The site on this HSF-type DNA-binding domain-containing protein from Magnoliopsida posed a problem of mixed chemistry. Aliphatic, aromatic and proline side chains were spread over helices, strands and loops, with charged residues and backbone groups among them. A binder had to cover the nonpolar surface while leaving polar groups paired or open to water.

Target sequence: MDPKPLECLQGTPIPPFLSKTFDLVDDPELDQIISWTDSGSSFVVWDPIEFARRILPKNFKHNNLSSFVRQLNTYVRMICSSVSVFSRF

Starting design, a helical minibinder of 69 residues: DEEEEEEIIRLWREAVAISFFVERAARSGADPDVATAAFIRYMSLMRAFRRRKRRFLRRRRREEEKKQQ

Modelled complex:
């Protein structure tokens, strides 16, 4: 029989950019800066200035919103210029 | 409870697998619509995983507390 299943999840690497981006979007303490929409089908950066100034340095070792958007665009085509609105389902 | 735990693990495993596909698609310049769909699925699976895991662990803790009464 398998060992305790939830404990077997440790150590599995998700690519860092994807893991860190999810953690930021899902963090309720950051909801005024970046959060899921009410539907949960997309996320929005509400305050790009605070996101770049306070959040990016702690998670990505830079304070450049354009670098974050450029990297995000390698995974998803964004239409919005300020990352205020992302893809919809 | 064992069925829920198995489903939570399944969500994690799928999210991990999708995450590697998303990374590969980004590096290879895959069809933008396919890459976008994969990223969205990754985010959705991770959200489902985190919400159900949190609920499951909270429920298990309450069950343990009732056994102590």
């Amino acid at each position: 029989m398998d060992p305790k299943p939830l404990e077997c999840l440790q150590g599995t690497p998700i690519p860092p950019f994807l893991s860190k981006t999810f953690d930021l979007v899902d963090d309720p303490e950051l909801d005024q800066i970046i959060s899921w929409t009410d539907s949960g089908s997309s996320f929005v950066v509400w305050d790009p200035i605070e996101f770049a100034r306070r959040i990016l340095p702690k998670n990505f070792k830079h304070n450049n919103l354009s670098s974050f958007v450029r990297q995000l665009n390698t995974y998803v085509r964004m239409i919005c210029s300020s990352v205020s609105v992302f893809s919809r389902f | 409870d064992e069925e829920e735990e198995e489903e939570i693990i399944r969500l994690w495993r799928e999210a991990v697998a999708i995450s590697f596909f998303v990374e590969r698609a980004a590096r290879s310049g895959a069809d933008p619509d396919v890459a976008t769909a994969a990223f969205i699925r990754y985010m959705s699976l991770m959200r489902a995983f985190r919400r159900r895991k949190r609920r499951f662990l909270r429920r298990r803790r309450r069950e343990e507390e009732k056994k102590q009464q």

All structures and binding effects described here were computed, and none was measured. Each trial modified the best design so far, called the parent.

## Trial 1: Position 12

The swap W12→A sharply decreased predicted affinity. In the binder's first helix, W12 had rested against target L9, T12 and I14, and the alanine variant could not be placed reliably. A methyl group was probably too small to cover this patch.

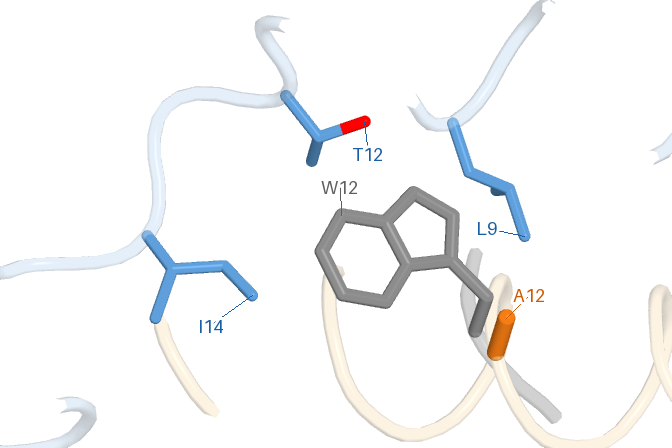
W12→A beside target L9, T12 and I14, with the old side chain in gray, the new one in orange and target residues in blue. Only one of the repeated predictions is pictured each time, with dashes for its possible hydrogen bonds; the description keeps to bonds found in a majority of the models.

## Trial 2: Positions 23 and 40

Together, E23→D and I40→E left predicted affinity about the same, and neither was kept. The shorter acid at binder position 23 preserved the hydrogen bond to target Y75. In the second helix, position 40 traded packing against target F89 for a hydrogen bond to target S82, possibly an even exchange.

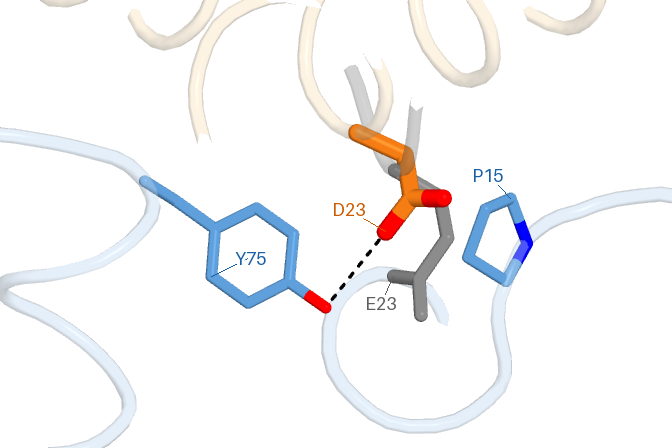
E23→D beside target P15 and Y75.

## Trial 3: Position 56

Predicted affinity was essentially unchanged by F56→N, so the parent stayed. The ring in the second helix had lain against target L6, which asparagine only grazed. That contact appeared dispensable, perhaps because binder I8 also covered the leucine.

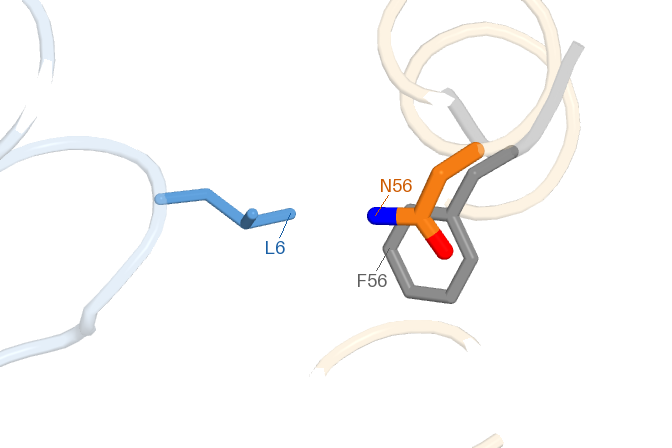
F56→N near target L6.

## Trial 4: Positions 20 and 22

With F20→Y and V22→T, predicted affinity increased, and this variant became the parent. In the first helix, position 20 lost its contact with target P15, while T22 met target L18 and Y75 as valine had. Both swaps added a hydroxyl, but the contacts did not explain the gain, and this trial alone could not apportion it.

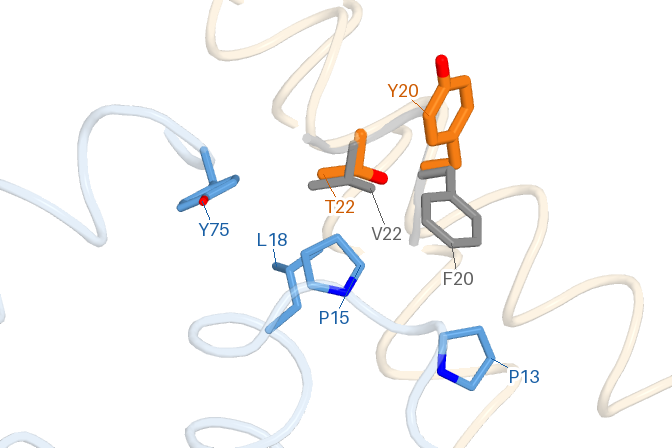
F20→Y and V22→T with target P13, P15, L18 and Y75.

## Trial 5: Position 43

M43→A caused a large decrease in predicted affinity. The methionine had reached from the second helix into a hydrophobic cluster of target F22, V25, W36 and F43. Alanine gave no dependable binding geometry, plausibly because it left that space unfilled.

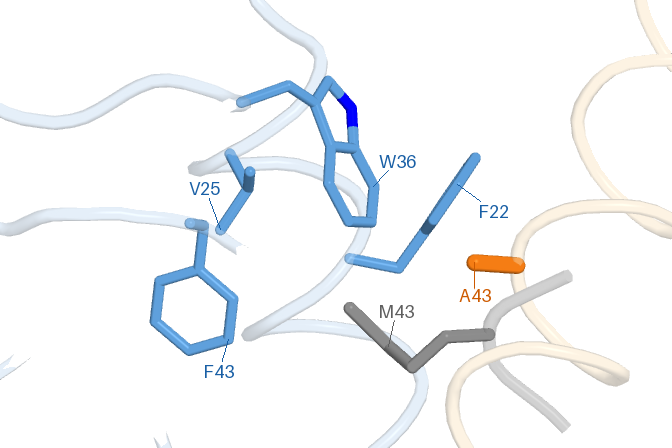
M43→A among target F22, V25, W36 and F43.

## Trial 6: Position 20

The reversion Y20→F made little difference to predicted affinity, and the parent kept Y20. Phenylalanine regained contact with target P15, to no evident benefit. Because this variant differed from the start only by V22→T, the threonine probably accounted for the gain in trial 4.

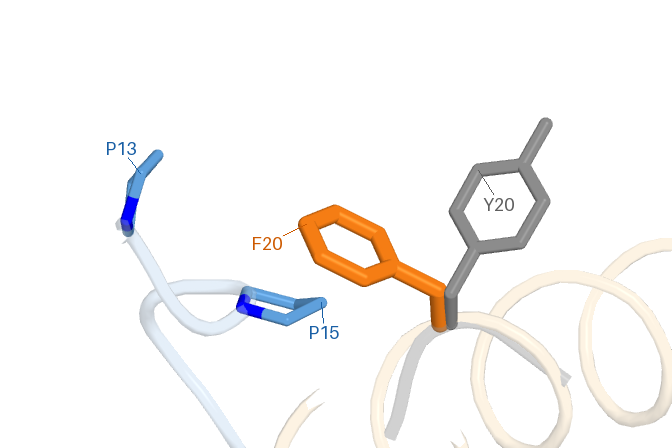
Y20→F near target P13 and P15.

## Trial 7: Positions 23 and 33

Predicted affinity decreased when E23→K was combined with D33→E. Lysine still touched target P15 but lost the packing and hydrogen bond with target Y75. Binder D33's salt bridge to target R77 also disappeared, as did binder T36's hydrogen bond to that arginine's backbone. Either swap could have been responsible, since such polar pairings depend on both chemistry and reach.

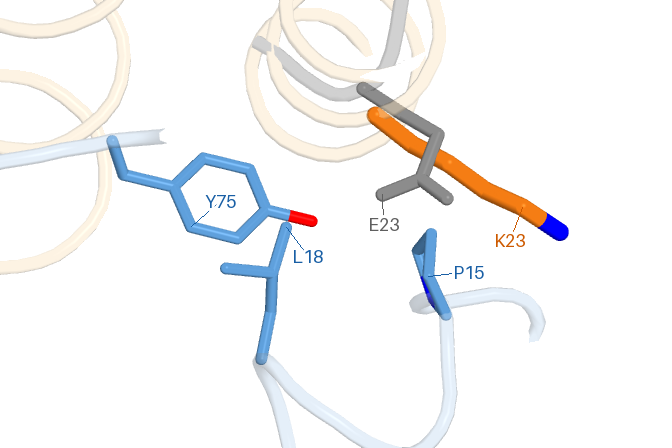
E23→K with target P15, L18 and Y75.

## Trial 8: Position 5

E5→L decreased predicted affinity. Near the start of the first helix, leucine touched target L6 just as glutamate had, while binder I8 lost its contact with that residue. The added hydrophobic group may have displaced a neighbor without extending the interface.

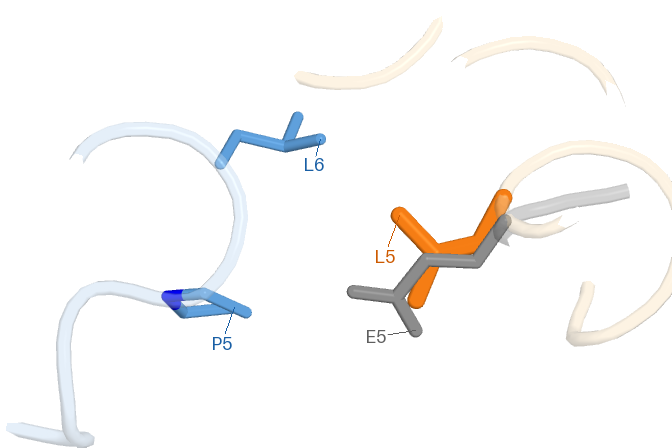
E5→L beside target P5 and L6.

## Trial 9: Position 12

W12→F increased predicted affinity and was carried forward. In the parent, tryptophan had contacted target L9, P13 and I14, whereas phenylalanine met target L9, T12 and I14. Binder I9 gained contact with target L9 and binder S19 with target P15, although binder M46 lost target I14. The smaller ring may have let the helix settle better while supplying the bulk that alanine lacked.

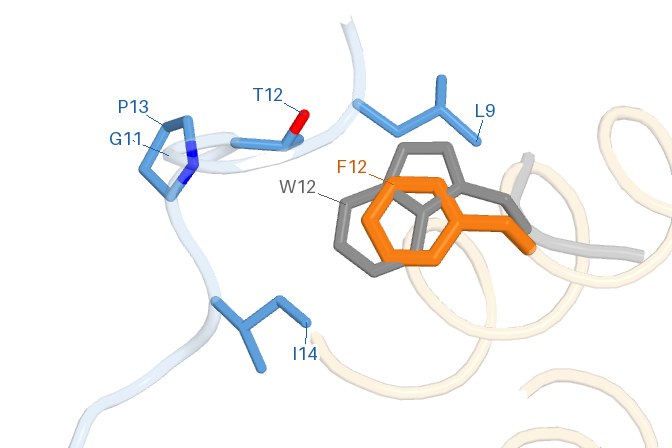
W12→F with target L9, G11, T12, P13 and I14.

## Trial 10: Position 13

After R13→H, predicted affinity held roughly steady, and the swap was not adopted. Arginine had made no consistent target contact, and histidine merely brushed target L9, suggesting a peripheral position. The salt bridge from binder D33 to target R77 vanished without apparent cost.

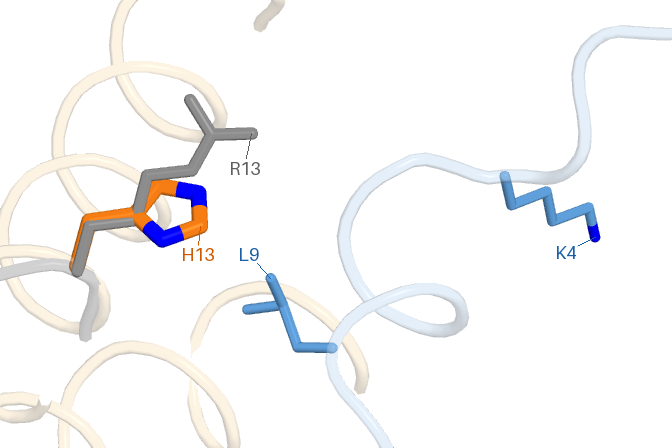
R13→H with target K4 and L9.

## Trial 11: Positions 12 and 36

Pairing F12→Y with T36→S brought a decrease in predicted affinity. Tyrosine retained target L9 but lost target T12 and I14. Serine still lay against target V76 but no longer hydrogen-bonded to the backbone of target R77. A poorly accommodated ring hydroxyl, the loss of threonine's orienting methyl, or both might have been the cause.

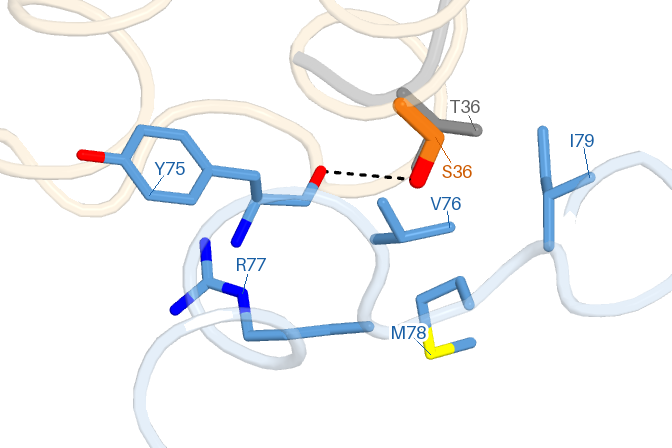
T36→S beside target Y75, V76, R77, M78 and I79.

## Trial 12: Positions 39 and 56

Predicted affinity decreased steeply with F39→Y and F56→M. Binder F39 had nestled among target L18, F43, L72, Y75 and V76, and the variant yielded no trustworthy complex. Position 56, next to target L6, had already tolerated asparagine, so burying a hydroxyl at position 39 was the likelier cause, though it was not tested alone.

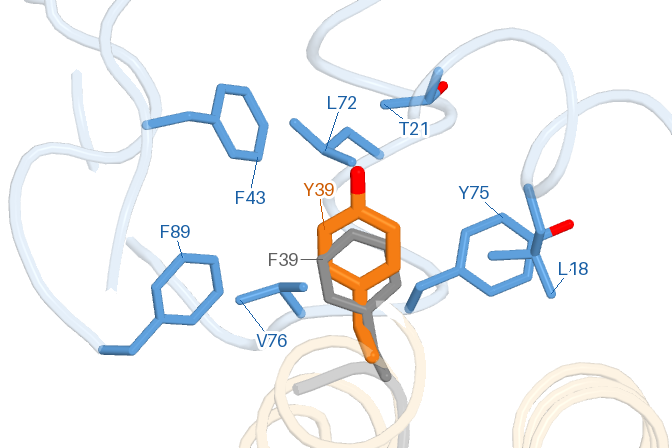
F39→Y, overlaid on the parent's pose, among target L18, T21, F43, L72, Y75, V76 and F89.

## Trial 13: Position 53

The swap K53→M decreased predicted affinity. Methionine settled against target L6, which lysine had scarcely reached, and binder M46 regained target I14. In the first helix, however, binder S19 and Y20 lost target P15 and P13, respectively. Those losses along the target loop may have outweighed the new packing.

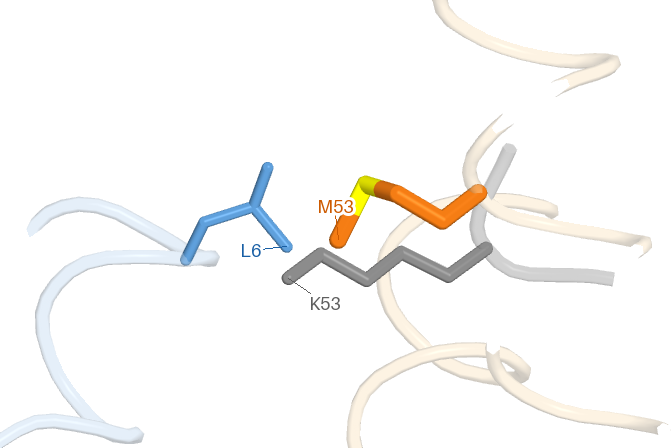
K53→M near target L6.

## Trial 14: Positions 19 and 53

S19→G with K53→R produced a large decrease in predicted affinity. Glycine only skimmed target P15 and L18, and arginine, like lysine, hardly reached target L6. Binder E23 lost its hold on target Y75 and binder D33 its salt bridge to target R77, although binder T36 gained a hydrogen bond to the backbone of target Y75. Glycine could have loosened the first helix, but the two swaps were not separated.

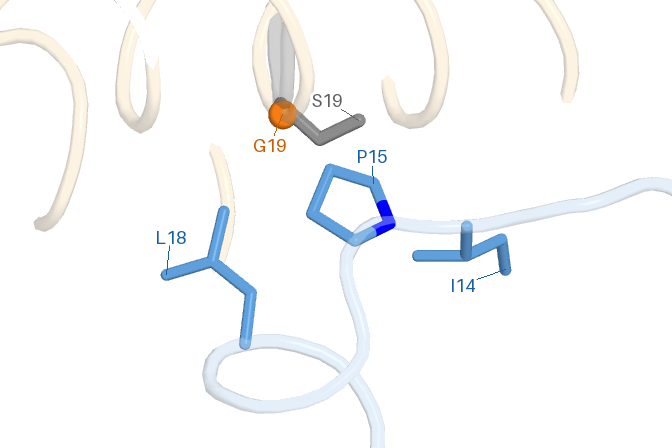
Binder S19→G with target I14, P15 and L18.

## Trial 15: Position 40

Predicted affinity increased with I40→W, which entered the parent. Isoleucine had touched target F89, whereas tryptophan spread across target S42, F43, F86, S87 and R88. Its broad indole ring probably covered this surface, formed mostly by strands, more fully than isoleucine or glutamate could.

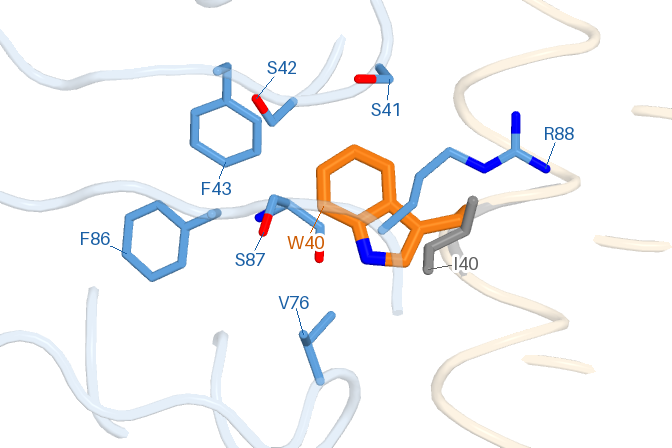
I40→W with target S41, S42, F43, V76, F86, S87 and R88.

## Trial 16: Positions 8 and 42

Combining I8→L and Y42→I greatly decreased predicted affinity. Binder I8 had contacted target L6, while binder Y42 had lain against target I14, L18 and F22 and hydrogen-bonded to the backbone of target L18. No reliable bound arrangement emerged for the variant. Losing both ring and hydroxyl at position 42 was a plausible cause, although I8→L may have contributed.

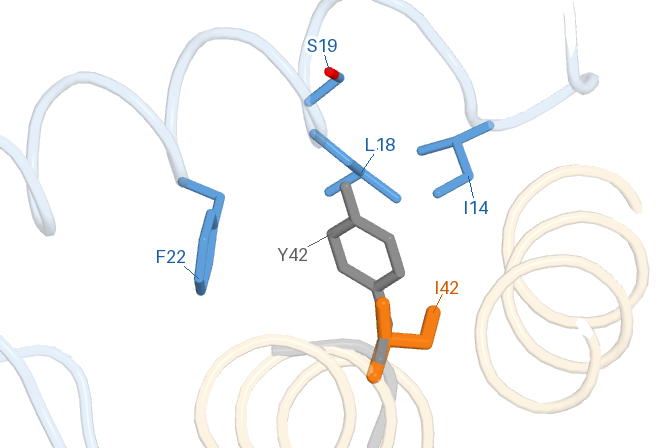
Y42→I with target I14, L18, S19 and F22.

## The resulting design

The best design came from trial 15 and carried W12→F, F20→Y, V22→T and I40→W. Its predicted affinity was far higher than that of the start, and its interface was modelled with confidence.

Final sequence: DEEEEEEIIRLFREAVAISYFTERAARSGADPDVATAAFWRYMSLMRAFRRRKRRFLRRRRREEEKKQQ

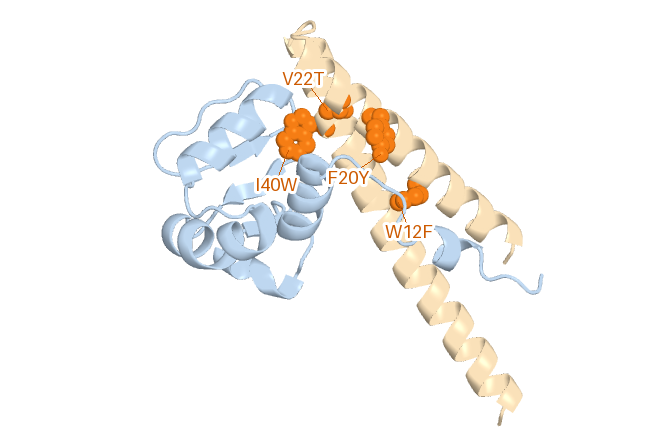
The whole final complex, with the target in pale blue, the binder in pale orange and side chains that differ from the start as orange spheres.

## What the predictions favored

The predictions favored large, well-fitted hydrophobic side chains at the center of the interface. Single swaps supported binder F12 against target L9, T12 and I14, binder W40 across the target strands, and binder M43 in the cluster around target F22 and W36. Paired swaps suggested, less firmly, keeping binder F39 in its nonpolar pocket and binder Y42 with its hydrogen bond to the target backbone.

Around this core, the favored binder had threonine at position 22, an acid at 23 to pair with target Y75, and threonine at 36 to reach the backbone of target R77. Binder positions 13, 20 and 56 tolerated the single swaps tried.

The predictions argued against alanine at binder position 12 or 43, and against E5→L and K53→M at the interface's edge. Tyrosine at 12 or 39, glycine at 19, lysine at 23 and isoleucine at 42 were also suspect, although each was tried only alongside another swap.